Minibinder variants against a Flavobacteriaceae DUF4296 protein

The binder covers a largely helical surface on a DUF4296 domain-containing protein from Flavobacteriaceae. Aliphatic side chains and tyrosines lie there among asparagines, lysines and acidic residues. The binder is an 83-residue minibinder with four helices. All structures and binding outcomes described here come from computation, not from measurement.

Target sequence: MKKYLLVIVLLILVFSCDKKNKPPKPNNLISKEQMEDILYDLYVINAAKGVNRKLLEDNGVVPESYILNKHLIDSVQFAESNAYYAFDPDLYKEMVEKVKVRLENKKTSIEALEEKESKKAQKRRDSITKLNEKRRDSIKKALKAQVSN

Starting binder sequence: DPYEEAKAATQRYLAAGDLDGLQEYNASFAFYEFADVVLGDDDDPDETPEQRRRRLRRGAARLARELLASDPRTEAGRRARRR

Predicted complex (target, then binder):
Amino acid sequence: MKKYLLVIVLLILVFSCDKKNKPPKPNNLISKEQMEDILYDLYVINAAKGVNRKLLEDNGVVPESYILNKHLIDSVQFAESNAYYAFDPDLYKEMVEKVKVRLENKKTSIEALEEKESKKAQKRRDSITKLNEKRRDSIKKALKAQVSN
Amino acid sequence: DPYEEAKAATQRYLAAGDLDGLQEYNASFAFYEFADVVLGDDDDPDETPEQRRRRLRRGAARLARELLASDPRTEAGRRARRR
Repeated sequence: MKKYLLVIVLLILVFSCDKKNKPPKPNNLISKEQMEDILYDLYVINAAKGVNRKLLEDNGVVPESYILNKHLIDSVQFAESNAYYAFDPDLYKEMVEKVKVRLENKKTSIEALEEKESKKAQKRRDSITKLNEKRRDSIKKALKAQVSN
Repeated sequence: DPYEEAKAATQRYLAAGDLDGLQEYNASFAFYEFADVVLGDDDDPDETPEQRRRRLRRGAARLARELLASDPRTEAGRRARRR
């Protein structure tokens, strides 16, 4: 009994020691907020690379260098920061969840704008059609009046 | 060790231009799948696989067009500002 208690205490201490191996904070750590912005851009640009490479090419976007240049960071700085945040899985999950919510909100916002613009364009086309019908009817009426004489 | 492994993996994916690998690697830390983050969780049981691929393609292209239009360093961003 006493020997097993000692083993159990030692196991608890070893488990606790796993938490002592936190990585040192990088000197130029990317802020959590900027890291979330970078991850957002990575998800969007990588998805576009798979389905619309011409859009990226027309804008001169090489995906990895575009993201690094946009955020004024280099690959070593990104790798050190990404590894630092990923070492804490609960923190990294929270960051990805924020990015996911942001992506969903942006998709909803874009869809709402496109629907609004589609309705405006339809109203514009309908108005032009009615104006042209009105003009055609006026011409017909004027021609009829001339002939009846 | 785990820190150095993550740093080395991230650098390898970036050097290879393998953003798919990078995104899957990063998603593994958060227990998310890449598609669930970018494309959403919605299932449409009436969609064929082809219809689903087309919808996902349109969604990704929309997000990318908006992203590039908001960036003054791209041609799309310059046009958006000039309008």

Each round makes one or more substitutions in the baseline, meaning the best binder so far, and is compared with it.

Round 1 combines Q23W and L67Q, and predicted affinity decreases sharply. In the baseline, binder Q23 rests against target L42, Y43 and N46, while binder L67 meets target D41, V44 and I45. The variant cannot be placed reliably on the target. Tryptophan may crowd the first site, or glutamine may be too polar for the second, but the effects cannot be separated.

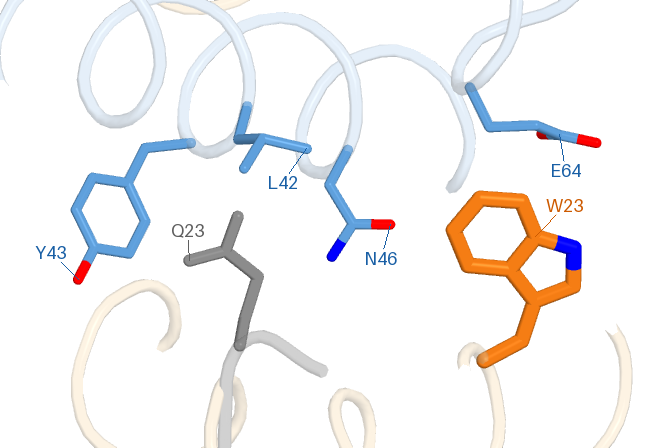
Q23W overlaid on the baseline pose, with the old side chain gray, the new one orange, and target L42, Y43, N46 and E64 blue. In every panel, a dashed line is a polar contact in that particular model; the text goes by what most predictions agree on, which may be fewer bonds.

Round 2 tries R62Y, which is predicted to impair binding severely. Binder R62, on helix 3, lies against target I110 and forms a salt bridge with target E114. With tyrosine, no dependable binding arrangement emerges. A neutral ring cannot replace the charge pairing, which is a likely reason.

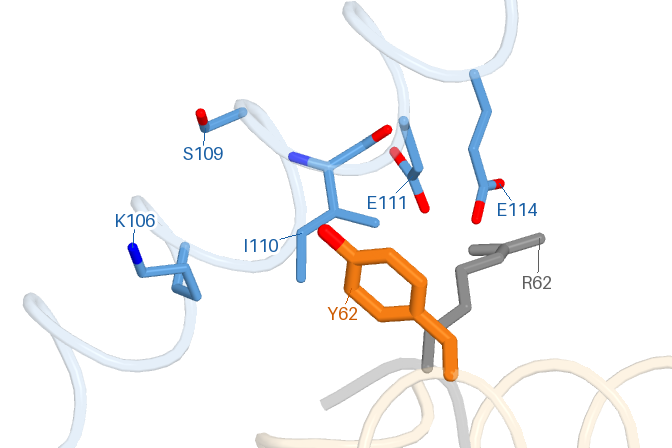
R62Y overlaid on the baseline pose, near target K106, I110 and E114.

In round 3, the predicted effect of A30W is negative. Binder A30, on helix 2, sits against target Y92, K93 and V96, and tryptophan trades the K93 contact for target Y43. Binder A6 and L22 lose packing, and binder T10 loses its hydrogen bond to target N82, suggesting that the large ring disturbs the fit further along the interface.

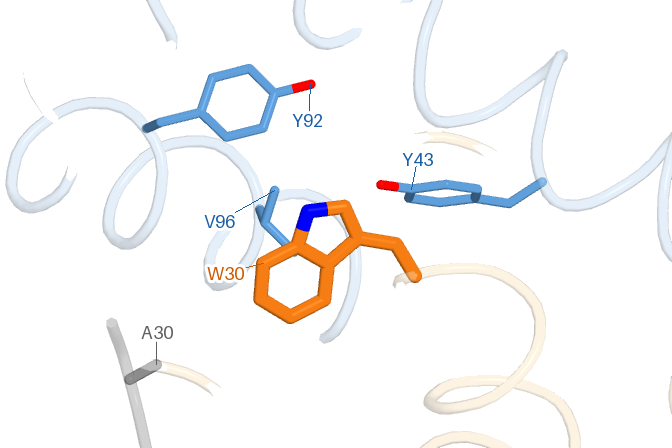
A30W with target Y43, Y92 and V96, the old binder overlaid on the new pose.

Round 4 introduces L63E, and predicted affinity decreases greatly. Binder L63, on helix 3, nestles among target V44, K106 and I110. The glutamate variant has no reliable pose, probably because burying a charge against valine and isoleucine costs more than the nearby lysine can repay.

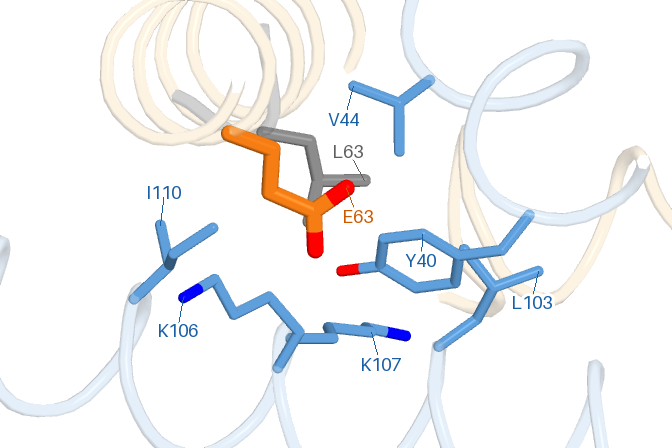
L63E among target Y40, V44, L103, K106, K107 and I110.

With T10S in round 5, predicted affinity is about the same. Serine on binder helix 1 keeps the hydrogen bond to target N82 and the contact with target A79, but no longer reaches target F78. Binder G17 and L22 also lose contacts. The hydroxyl may matter more than threonine's methyl group here. The substitution is not kept.

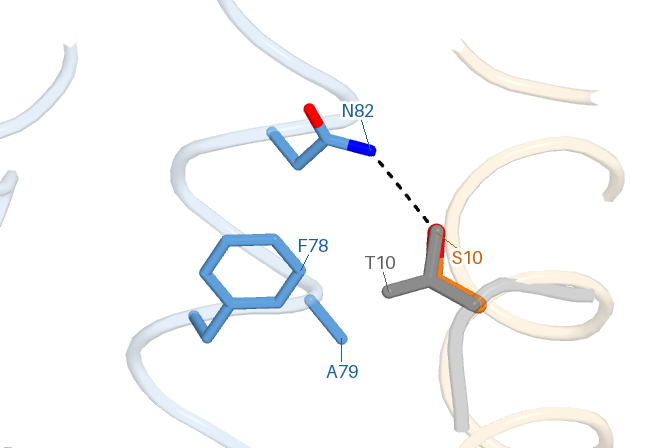
T10S beside target F78, A79 and N82.

Round 6 pairs F34Y with A76V, and the predicted effect is roughly neutral. Binder F34 only grazes target N46, whereas the tyrosine leans on target Y43. Binder residue 76 keeps its hydrogen bond to target N59, which runs through the backbone and so needs no particular side chain. The starting design remains the baseline.

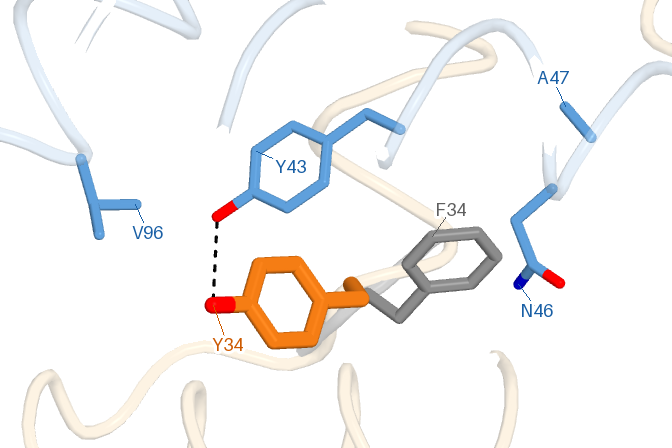
F34Y with target Y43, N46, A47 and V96.

Y3F and R57F, made together in round 7, are predicted to impair binding. Binder Y3 lies against target P23, A83 and Y84, but the phenylalanine finds no lasting partner. Binder residue 57 touches target V51 either way. The binder moves, and its N26 loses a hydrogen bond to target Y92. Either substitution could be responsible.

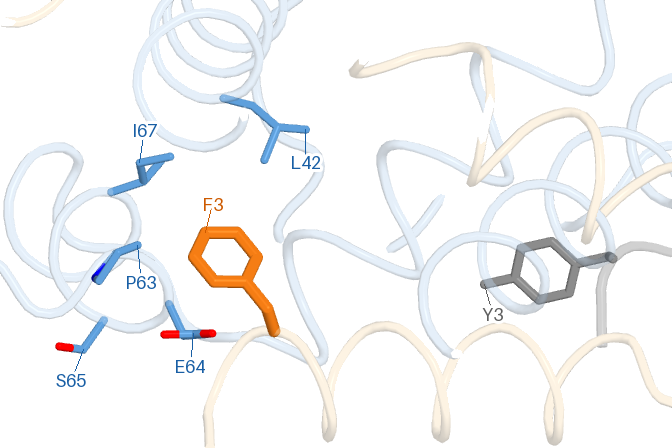
Y3F with target L42, P63, E64, S65 and I67, the old binder overlaid on the new pose.

Round 8 makes N26L, with a strongly negative predicted effect. Binder N26, on helix 2, hydrogen-bonds to target N82 and Y92. Leucine is similar in size, but its side chain can neither donate nor accept such bonds, which may explain why the variant settles into no clear position.

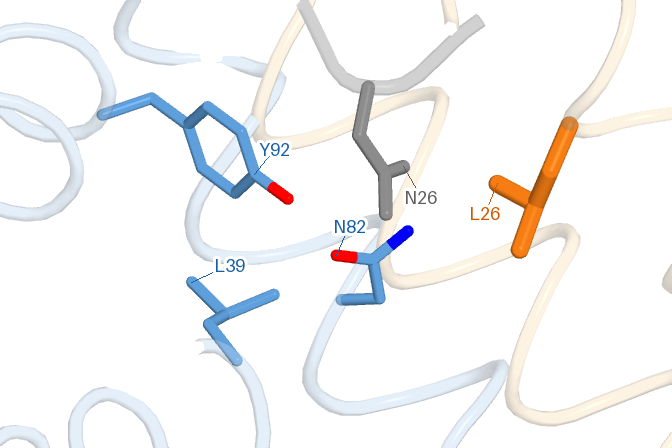
N26L overlaid on the baseline pose, near target L39, N82 and Y92.

Round 9 combines D20S and L56F, and predicted affinity increases sharply. Binder D20 hydrogen-bonds to target N46, a link that serine gives up. On helix 3, binder L56 has no stable contact, whereas phenylalanine reaches target V51 and plausibly covers more nonpolar surface. The binder also shifts: its A30 now meets target Y43, its F34 meets target V44, and its E33 forms a salt bridge with target K100. Binder Y3 leaves target P23, A83 and Y84. The gain may owe much to this rearrangement and cannot be assigned to either substitution alone. Both enter the baseline.

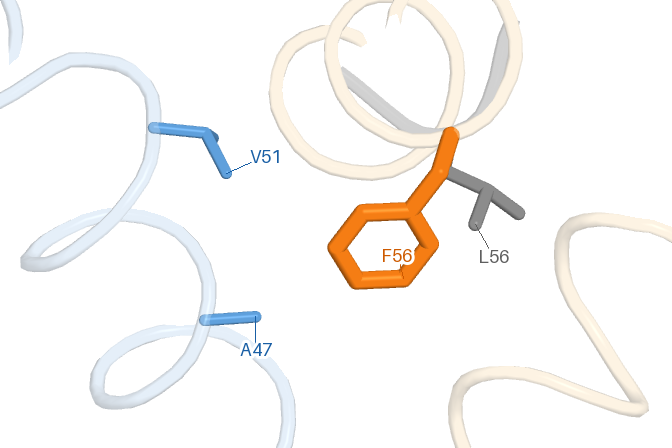
L56F beside target A47 and V51.

In round 10, A30S with L67Y is predicted to impair binding. Binder residue 30 stays against target Y43. Tyrosine at binder position 67 retains leucine's contacts with target D41, V44 and I45, adds target Y40 and Y66, and hydrogen-bonds to target D41 and K70. These added contacts do not explain the result. Possible costs are the burial of new hydroxyls and the approach of binder R73 to the similarly charged target K70.

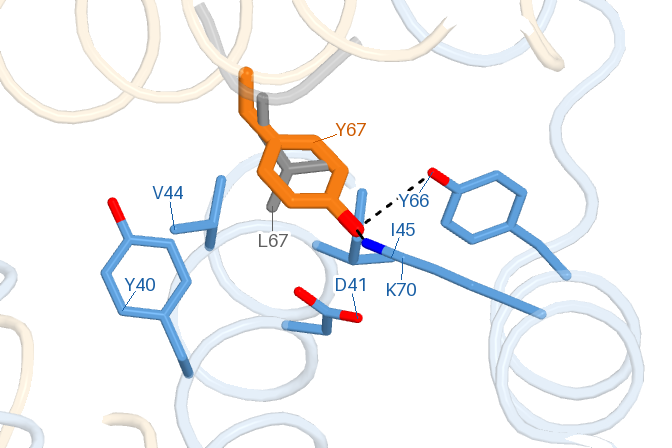
L67Y among target Y40, D41, V44, I45, Y66 and K70.

Round 11 tries R73G, which is predicted to improve binding. Binder R73, in the loop before helix 4, hydrogen-bonds to the backbone of target N69 and lies along target K70. Glycine keeps neither contact, while binder K7 gains one with target P89. Removing a positive charge beside a lysine may relieve repulsion, and glycine may also let the loop relax. R73G is carried forward.

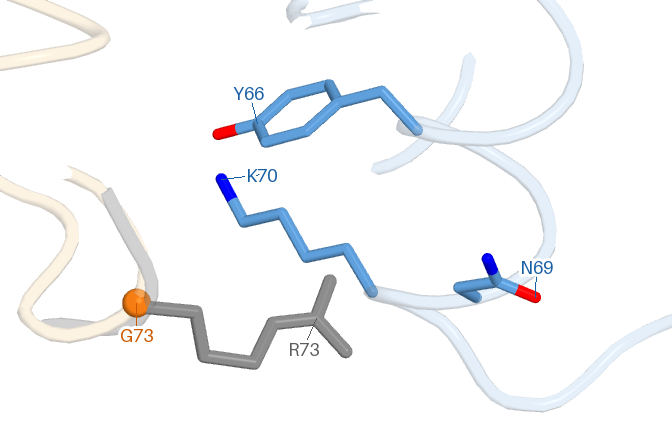
R73G with target Y66, N69 and K70.

For E75P in round 12, the predicted effect is negative. Binder E75, at the start of helix 4, only brushes target N59, and proline meets it more fully. However, binder A27, F29 and E33 lose contacts with target N46, Y92 and Y43, respectively. The rigid ring may alter how the binder sits, at the expense of helix 2.

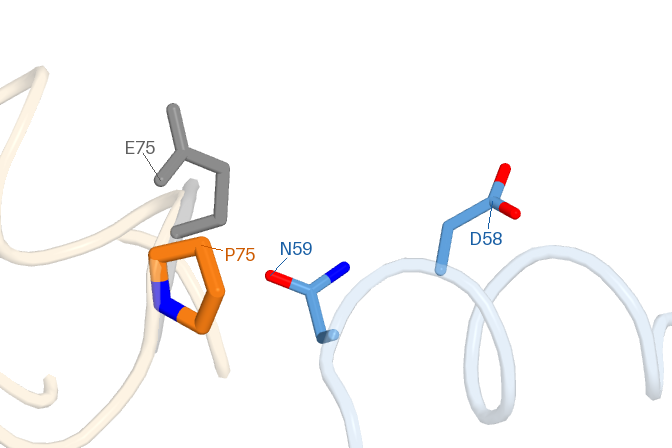
E75P beside target D58 and N59.

Round 13 introduces F34K, and predicted affinity decreases steeply. In this baseline, binder F34 fills a largely nonpolar patch formed by target Y43, V44, A47 and L103. No trustworthy pose is found with lysine, whose charge would presumably be costly to bury there.

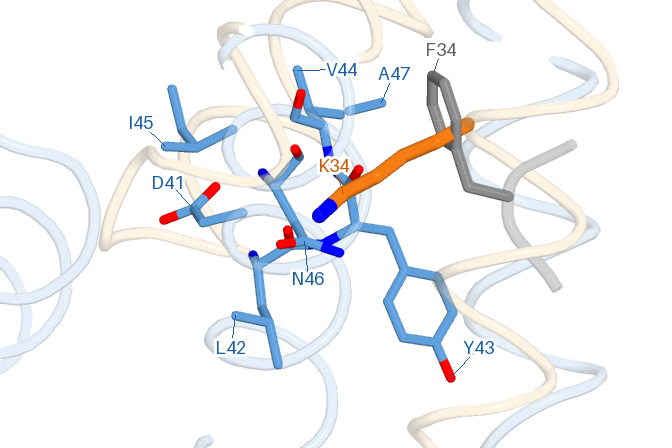
F34K overlaid on the baseline pose, along target D41 to A47.

A61K and R65Q come together in round 14 and are predicted to impair binding greatly. On helix 3, binder A61 skims target V51, N52 and L55, and lysine settles against that N52. Binder residue 65 keeps touching target L55. The binder shifts, however, and its Y3 leaves target Y92, K93 and V96 to return to target P23 and A83. This movement may matter more than the local changes, though its cause is not isolated.

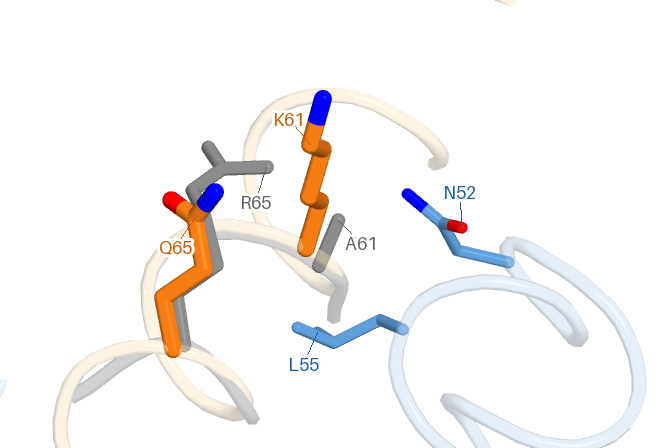
A61K and R65Q with target N52 and L55.

Round 15 makes V37L, and the predicted effect is strongly negative. Binder V37, on helix 2, fits against target K100, L103 and E104, with a backbone hydrogen bond to target K107. Leucine loses both that bond and the L103 contact. Binder Y3 also parts from target Y92, and binder K7 from target F87 and P89. The longer side chain seems to fit poorly despite its similar chemistry.

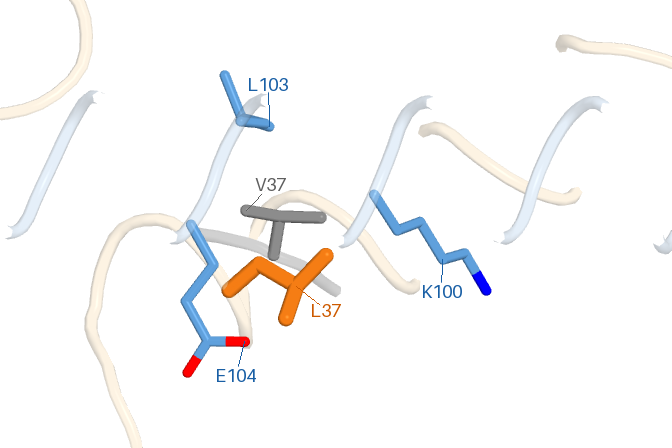
V37L beside target K100, L103 and E104.

With R62S and A64W in round 16, predicted affinity decreases by a wide margin. The variant has no well-defined placement. Serine cannot reproduce the salt bridge from binder R62 to target E114, and tryptophan may not fit where binder A64 lightly touches target V44, A48 and L55. Round 2 suggests that losing the arginine could suffice, but crowding may also contribute.

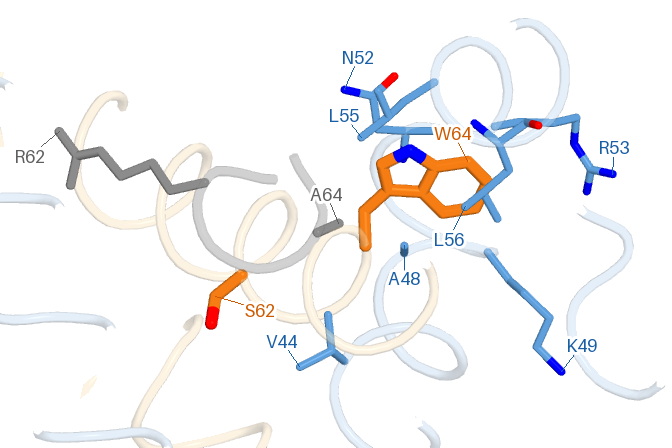
A64W and R62S overlaid on the baseline pose, with target V44, A48, N52 and L55.

Round 17 makes F34L, and the predicted effect is positive. Leucine keeps phenylalanine's contacts with target Y43, A47 and L103 but drops target V44. Elsewhere, binder L68 gains target Y66 and binder L14 loses target P23. A smaller side chain that is still nonpolar may let the helices settle together more comfortably. F34L joins the baseline.

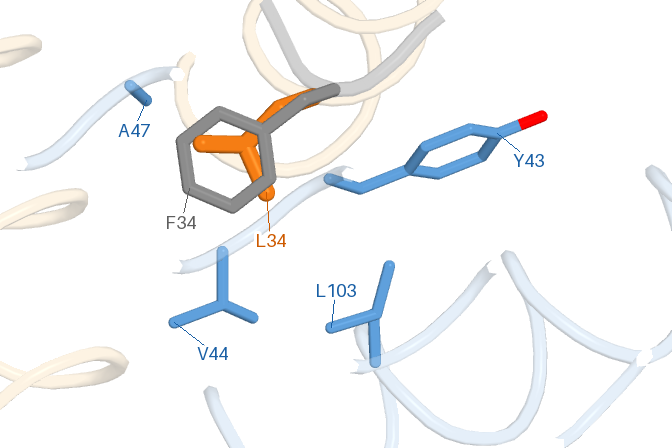
F34L among target Y43, V44, A47 and L103.

The best design overall carries D20S, F34L, L56F and R73G, and its predicted binding is far better than that of the starting design.

Final binder sequence: DPYEEAKAATQRYLAAGDLSGLQEYNASFAFYELADVVLGDDDDPDETPEQRRRRFRRGAARLARELLASDPGTEAGRRARRR

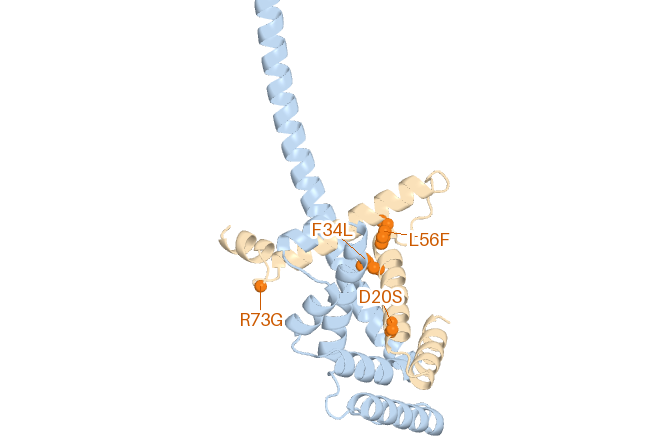
The final complex, with the target pale blue, the binder pale orange, and side chains that differ from the start shown as orange spheres.

The predictions favor a binder that lays closely fitted nonpolar side chains along the target's helices. On binder helix 2, this means a small A30 against target L42 and Y43, leucine at 34 against target Y43, A47 and L103, and valine at 37 beside target K100, L103 and E104. On helix 3, leucines at 63 and 67 cover the patch around target V44, and binder L68 meets target L55 and Y66. Binder F56 on target V51 belongs to the favored design, although it is tested only alongside D20S. Helix 1 extends the interface over target F87 and P89, with binder Y3 against target Y92, K93 and V96.

Around this core, the predictions favor complementary charges: binder R62 with target E114, binder E33 and D36 with target K100, and binder E66 with target K106. Of these, only R62 is probed directly. Glycine is preferred to arginine at binder position 73, near target K70. Asparagine is preferred to leucine at binder position 26, at least in the starting pose.

The predictions disfavor charge at binder positions 34 and 63, extra bulk at 30 and 37, proline at 75, and loss of the arginine at 62. Added contacts at one position are a poor guide on their own, so each substitution is best judged by how the whole modelled binder sits afterwards.